The target is the zinc resistance-associated protein of an unclassified Marinobacter.

Target sequence: MKLKKIIGSALVALSLSMPAIAQQGQTDQVAQLAQMVGLSDDQQAEIRGIISEMEGELGELRQDAQGLQRELQGEIKADYDEDNIRSQAEKLGDVTGEIAALSALMQAKVDAVFTEEQRDELERKMQEMQQQMQQQMQQSQ

Starting minibinder sequence: SLWIFVFFYNLANKPGNSPEMKRALYRELYAAQTDPEEAIRLAARYAEQTDNPDERQALLDLRDFLIEELAAQ

Co-folded model of the target and the binder:
Amino acid sequence: MKLKKIIGSALVALSLSMPAIAQQGQTDQVAQLAQMVGLSDDQQAEIRGIISEMEGELGELRQDAQGLQRELQGEIKADYDEDNIRSQAEKLGDVTGEIAALSALMQAKVDAVFTEEQRDELERKMQEMQQQMQQQMQQSQ
Amino acid sequence: SLWIFVFFYNLANKPGNSPEMKRALYRELYAAQTDPEEAIRLAARYAEQTDNPDERQALLDLRDFLIEELAAQ
């Protein structure tokens, strides 16, 4: 069995082997974050509110970007108009910039909910993963 | 991205994973933390492999988020 299928099979098997109550939260990344760093119920509700408010705006911007990409693709033709191509590309750039801004703002707002101890715990988990990867690289044969 | 880390760190640390499975997932997660295109590929690959439709949708949403984040840089 290829490594890709082994990993995928283990993912499915782990999901199916969990208790039904635990499986209800398997796609809930806020609950997963809460288990990692010890978020209170109030902190979880605050993070869910941040995400919910901003996902509406991001969804609309993503639809706008897709439409602009399709329009720009339609300008690629033998009787092209350079000014129109540049104008449409500029509009697409503005929308993708706004998506990046809202994505960064959402991440910053979520980070602001953490206590210093919770932020340190997240960093500790990231360092654990990085140290194990470095150890794995040193064991190369 | 925080959310790729949250998803795959928890997957790697599920009870019952072998040490080899954990190391494989950590290797993929490490690549995803340092390379935005690897993060996109990781989310897409696991979305393709899972049989859980809720998990698949979460991974596809994460992929799309990461694609747009990369395009804006």

Every structure and outcome here is a prediction, and none has been checked by experiment.

## Variant 1: V6I+K14S

We begin with V6I+K14S in the binder, and computed binding goes down sharply. Val6, on the binder's first helix, rests against the target's Gln32, Leu33 and Met36, while Lys14 is a loop residue with no lasting partner. The variant cannot be placed reliably on the target. Isoleucine may crowd a snug site, but we cannot separate the two substitutions. The starting design remains our reference.

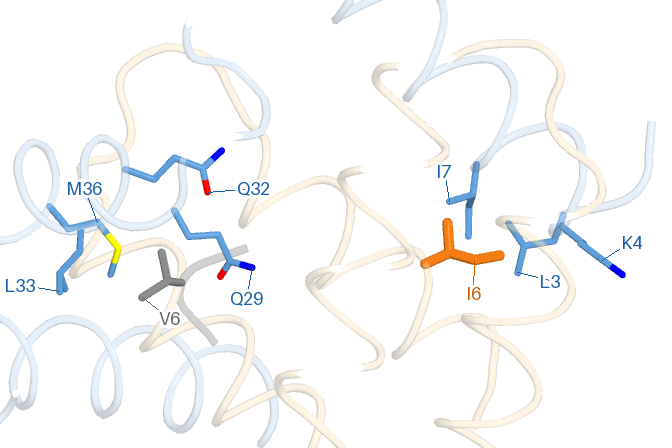
V6I is overlaid on the reference pose near target Gln32, Leu33 and Met36, with the old side chain gray, the new one orange and target residues blue. Each close-up shows one of several predicted models, with close polar atoms joined by dashes; the description keeps to bonds found in a majority of the models.

## Variant 2: E28I

E28I gives a better predicted binder. Neither glutamate nor isoleucine at this position on the binder's second helix holds a contact with the target, so direct contacts do not explain the gain. The binder does adopt a different pose, and perhaps replacing a charge with a hydrophobic group changes how its helices sit together. We keep E28I, and this variant becomes the reference.

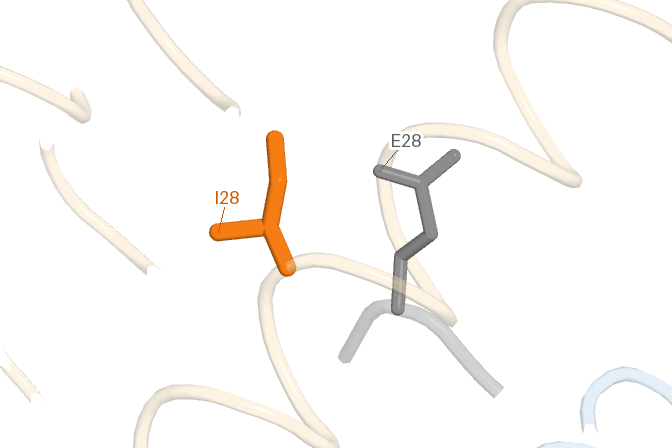
E28I is shown with the old binder overlaid on the new pose and no target residue near enough to draw.

## Variant 3: N10A+Y30L

The pair N10A+Y30L is computed to be unfavorable. Alanine still touches the target's Gln32, as Asn10 does. Binder Tyr30, however, spans target Met133 and Met137, and leucine reaches only Met133. The pose shifts, and binder Trp3 loses its backbone hydrogen bond to target Gln29. A broad ring plausibly covers these methionines better, though either substitution could be responsible.

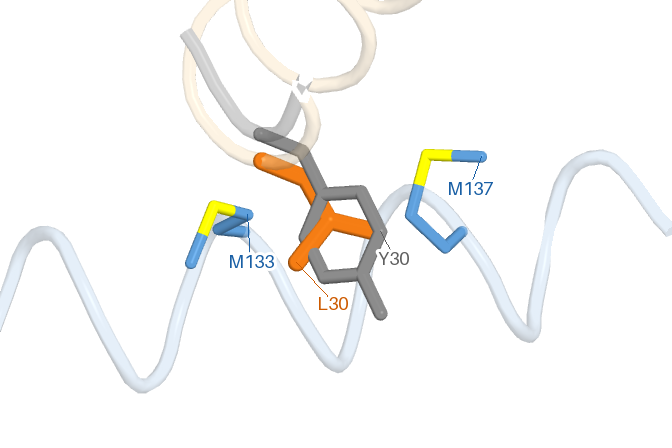
Y30L is shown beside target Met133 and Met137.

## Variant 4: Y26P

With Y26P, computed binding goes down. Binder Tyr26 lies along the target's Met129, Gln132, Met133 and Gln136, and proline retains only Gln136. The binder also moves, taking its Gln33 away from target Met133. The likely cost is the lost aromatic surface, and proline, lacking a backbone NH, may also strain the second helix.

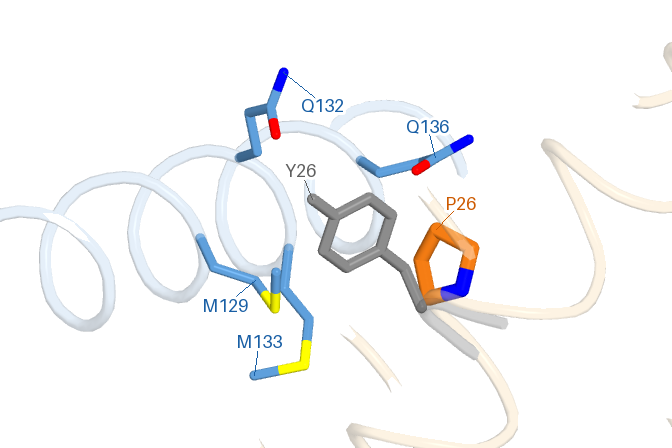
Y26P is shown with target Met129, Gln132, Met133 and Gln136.

## Variant 5: S1K

S1K is inferior to the reference by the score. The binder's first residue only grazes the target, at Leu3 and Ile6 as serine and at Gln107 as lysine. More telling, perhaps, is that the pose shifts and binder Leu2 leaves target Leu33. A peripheral change may thus be disturbing the hydrophobic contact next door.

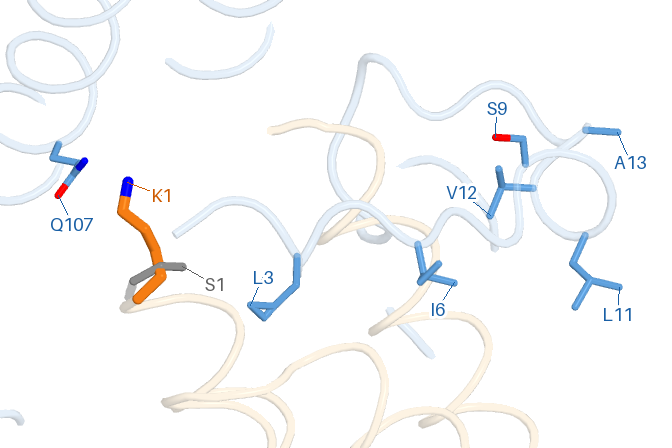
S1K is shown with nearby target residues, including Leu3, Ile6 and Gln107.

## Variant 6: R23K+Y26W

Next comes R23K+Y26W, a poorer predicted binder. Lysine gives up the faint contacts that binder Arg23 makes with target Gln136 and Gln141. Tryptophan keeps all of Tyr26's partners, and in the shifted pose binder Ser1 even gains a backbone hydrogen bond with target Ile6. These contacts offer no clear reason for the decline.

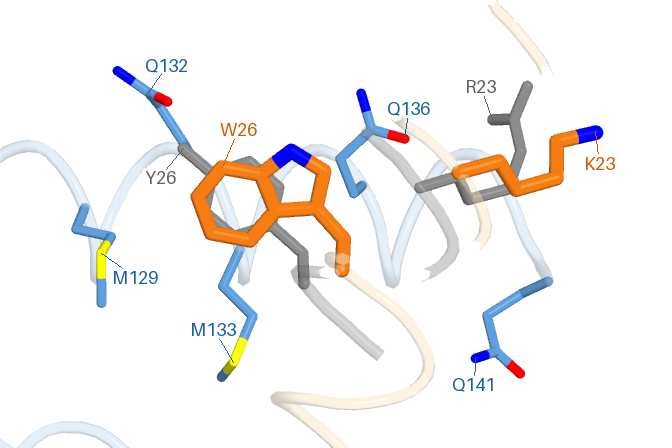
R23K+Y26W is shown with target Met129, Gln132, Met133, Gln136 and Gln141.

## Variant 7: W3Y+F5I

W3Y+F5I is computed to be strongly unfavorable. In the reference, binder Trp3 sits against target Gln29, Val30 and Leu33, with its backbone hydrogen-bonded to Gln29. Binder Phe5 nestles among target Met36, Leu122, Lys125, Met126 and Met129. With both side chains made smaller, no dependable pose emerges. They probably anchor the first helix, although we cannot say which matters more.

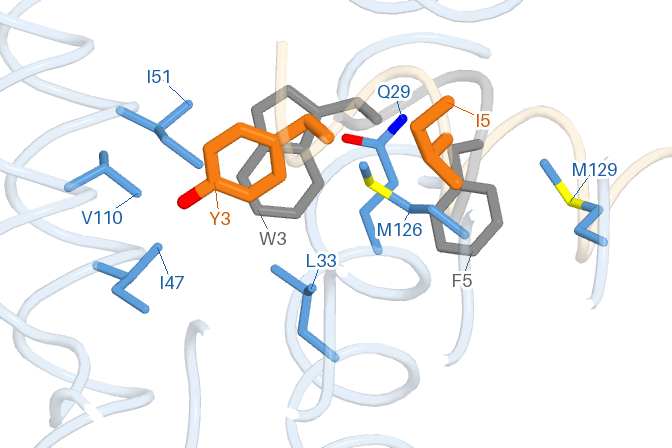
W3Y+F5I is shown with target residues including Gln29, Leu33, Met126 and Met129.

## Variant 8: Y9R

Computed binding falls steeply with Y9R. Binder Tyr9 lies against the target's Met36, Lys125 and Met129, and with arginine there the prediction finds no convincing arrangement of the complex. This substitution stands alone, so we can assign it the loss. Presumably the methionines favor a flat ring, and a positive charge is unwelcome beside target Lys125.

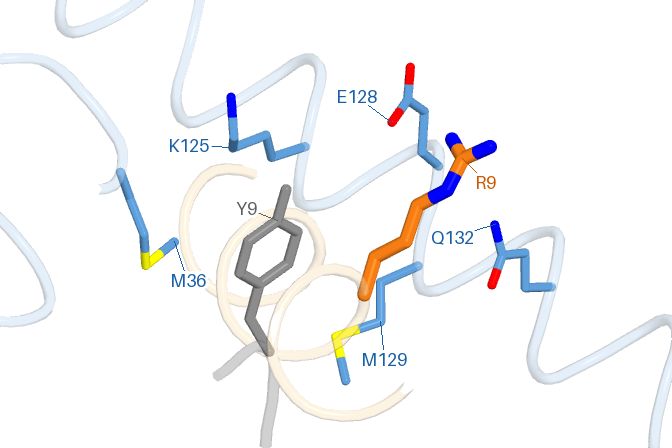
Y9R is overlaid on the reference pose beside target Met36, Lys125, Glu128, Met129 and Gln132.

## Variant 9: F7R+N52D

F7R+N52D is superior by the score. Binder Phe7 leans on target Thr27, whereas arginine, in a shifted pose, brushes target Gln29 and Gln32. Binder position 52 is in a loop and has no persistent target contact either way. Arginine may suit this polar edge of the site, but the gain belongs to the pair. Both substitutions enter the reference.

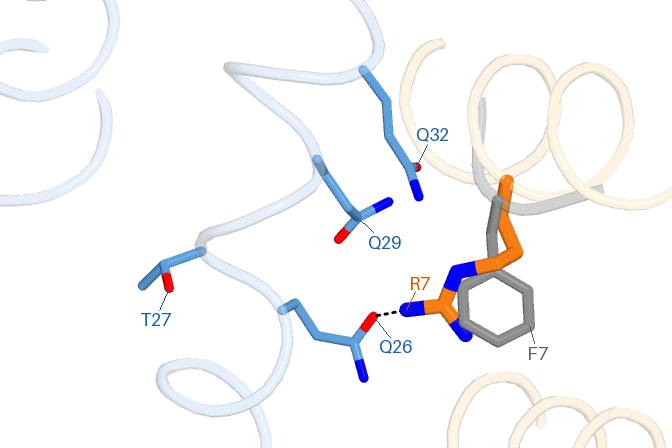
F7R is shown near target Gln26, Thr27, Gln29 and Gln32.

## Variant 10: L29Y+A72P

With L29Y+A72P, computed binding goes up. Binder Leu29 touches target Met133, and tyrosine extends that contact to Met129. Near the binder's tail, proline gives up Ala72's contact with target Ser15 and its backbone hydrogen bond to target Arg62. As the pose adjusts, binder Val6, Arg23 and Gln33 also shed some packing. Better coverage of the methionines may outweigh these losses, though tyrosine is not tested alone. We carry both substitutions into the new reference.

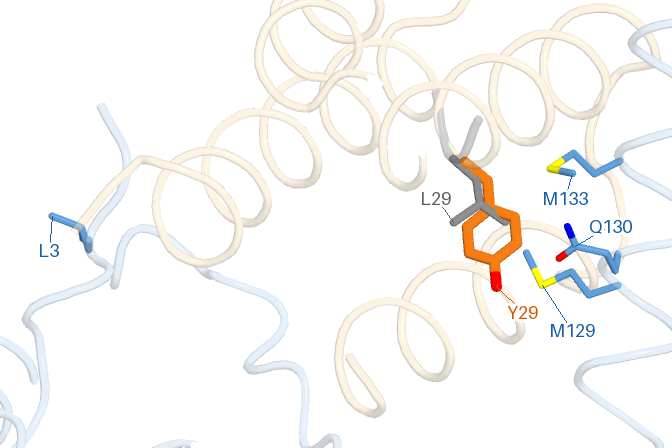
L29Y is shown with target Leu3, Met129, Gln130 and Met133.

## Variant 11: V6L+N10Y

The combination V6L+N10Y makes a poorer predicted binder. Leucine keeps binder Val6's partners, target Leu33 and Met36, and tyrosine keeps Asn10's partner, target Gln32. Meanwhile, binder Arg27 and Tyr30 both lose target Met137. One reading is that extra bulk on the first helix tips the binder and loosens the second.

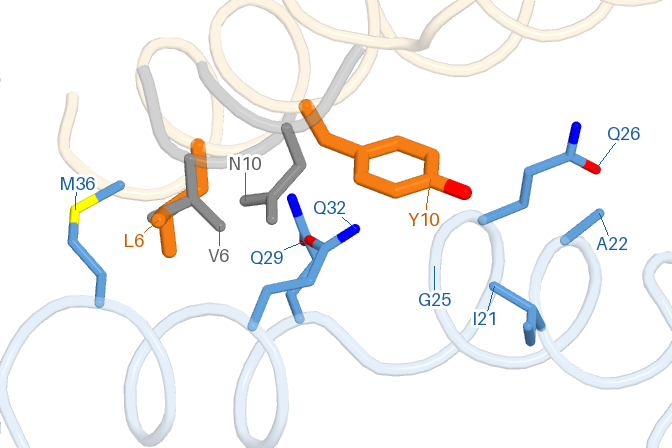
V6L+N10Y is shown with target residues including Gln29, Gln32 and Met36.

## Variant 12: R7V+F65L

For R7V+F65L, computed binding drops. Valine settles against target Gln29, which binder Arg7 only skims, while leucine loses binder Phe65's light touch on that same glutamine. Binder Val6 regains target Gln32, but Trp3 loses its backbone hydrogen bond to target Gln29. The added packing may not compensate for that bond.

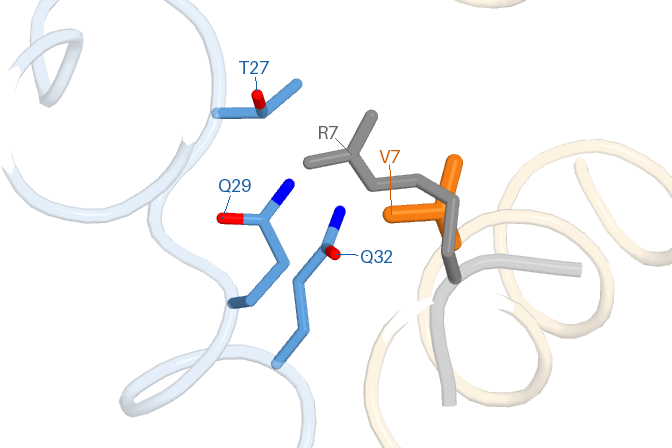
R7V is shown beside target Thr27, Gln29 and Gln32.

## Variant 13: R23Y+Y29K

By the score, R23Y+Y29K is inferior to the reference. At binder position 23, a glancing contact with target Gln136 becomes packing against Ser140. Lys29 still reaches target Met129 and Met133, but in the shifted pose binder Tyr26 loses Met129 and Arg27 loses Met137. A flexible, charged side chain may support this patch less well than a ring, though position 23 could contribute too.

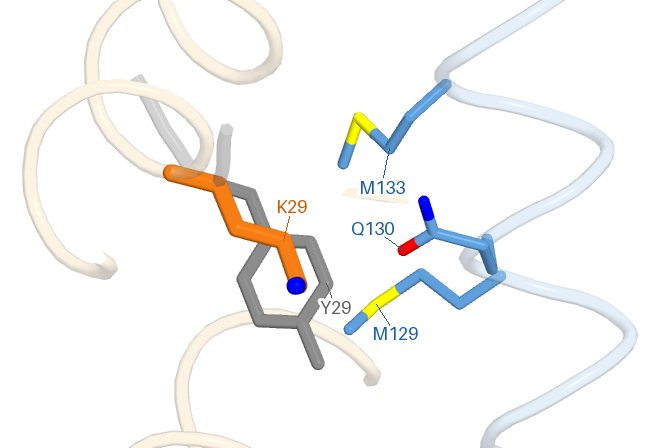
Y29K is shown with target Met129, Gln130 and Met133.

## Variant 14: R7A+Y29L

R7A+Y29L is a much poorer predicted binder. Alanine keeps only a faint contact with target Gln29, losing Arg7's reach to target Thr27. Leucine retains Tyr29's partners, target Met129 and Met133, while binder Ser1 and Gln33 gain contacts with target Ile6 and Met133, respectively. These modest changes do not account for so large a fall, although both substitutions remove residues introduced in earlier gains.

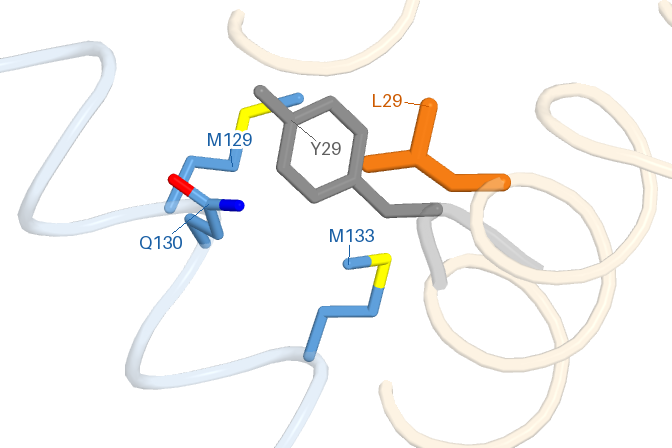
Y29L is shown against target Met129, Gln130 and Met133.

## Variant 15: N10M+Y29M

The prediction for N10M+Y29M is unfavorable. Methionine at binder position 10 adds target Gln35 to Gln32, and methionine at 29 keeps target Met129 and Met133. The pose shifts, bringing binder Val6 onto target Gln32 but breaking Trp3's backbone hydrogen bond to target Gln29 and separating binder Phe8 from target Met129. Those indirect losses may outweigh the new contacts.

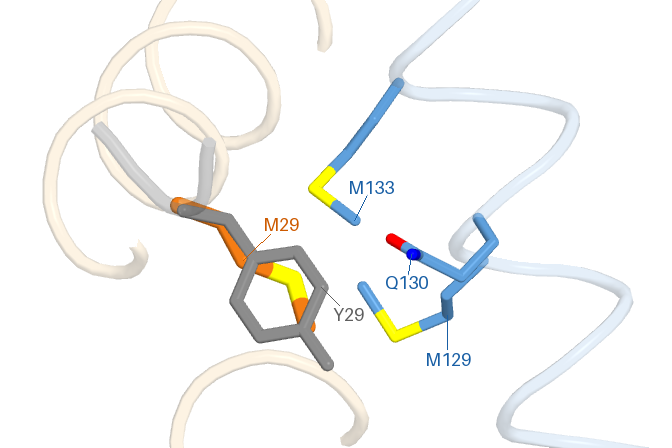
Y29M is shown next to target Met129, Gln130 and Met133.

## Variant 16: Y26R

Y26R sends computed binding far down. Arginine keeps target Met133 and Gln136, even forming a hydrogen bond to the latter, but gives up Tyr26's contacts with Met129 and Gln132. The binder shifts, its Gln73 meets target Arg62, and its Tyr30 loses target Met133. The new bond seems a poor trade for aromatic coverage of the methionines.

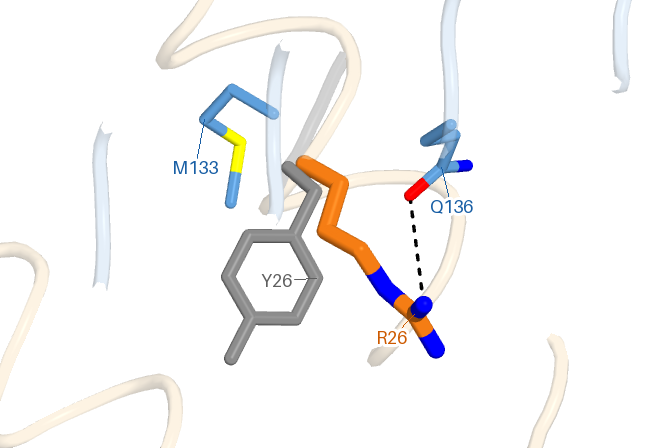
Y26R is shown near target Met133 and Gln136, with the old binder overlaid on the new pose.

## What the predictions favor

The best design overall is variant 10, which carries F7R+E28I+L29Y+N52D+A72P. It is a far better predicted binder than the starting design, and its interface is modelled with confidence.

Final sequence: SLWIFVRFYNLANKPGNSPEMKRALYRIYYAAQTDPEEAIRLAARYAEQTDDPDERQALLDLRDFLIEELAPQ

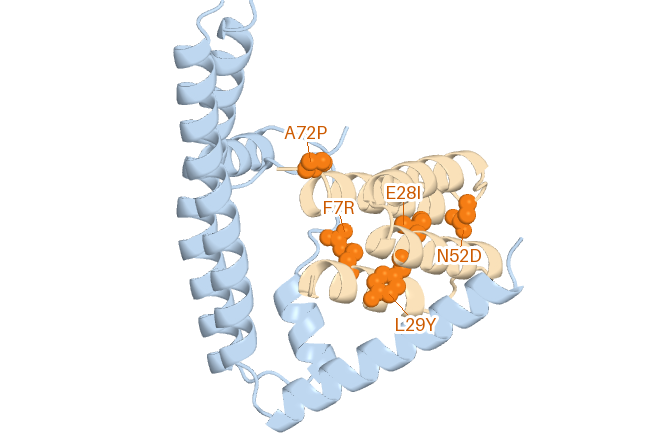
The final complex is shown with the target pale blue, the binder pale orange and the side chains that differ from the start as orange spheres.

The predictions favor hydrophobic, largely aromatic side chains on the binder's first two helices. On the first, Leu2 and Trp3 cover target Leu33, with Trp3 also reaching Ile47 and Ile51 and bonding through its backbone to Gln29. Binder Phe5, Phe8 and Tyr9 gather around target Met129, while Phe5, Val6 and Tyr9 share target Met36. Compact residues appear to suit binder positions 6 and 10, and arginine the polar edge at 7, though all were tested only in pairs.

On the second helix, the predictions favor tyrosines at 26, 29 and 30, covering the target's Met129, Met133 and Met137, with binder Arg27 hydrogen-bonded to target Ser140. Isoleucine at binder position 28 helps without any steady target contact.

The clearest things to avoid in the binder are arginine at 9 or 26, proline at 26, lysine at 1, and shrinking Trp3 and Phe5 together. Above all, the predictions favor keeping aromatic rings over the target's methionines, and a new contact elsewhere is no assurance of making up for their loss.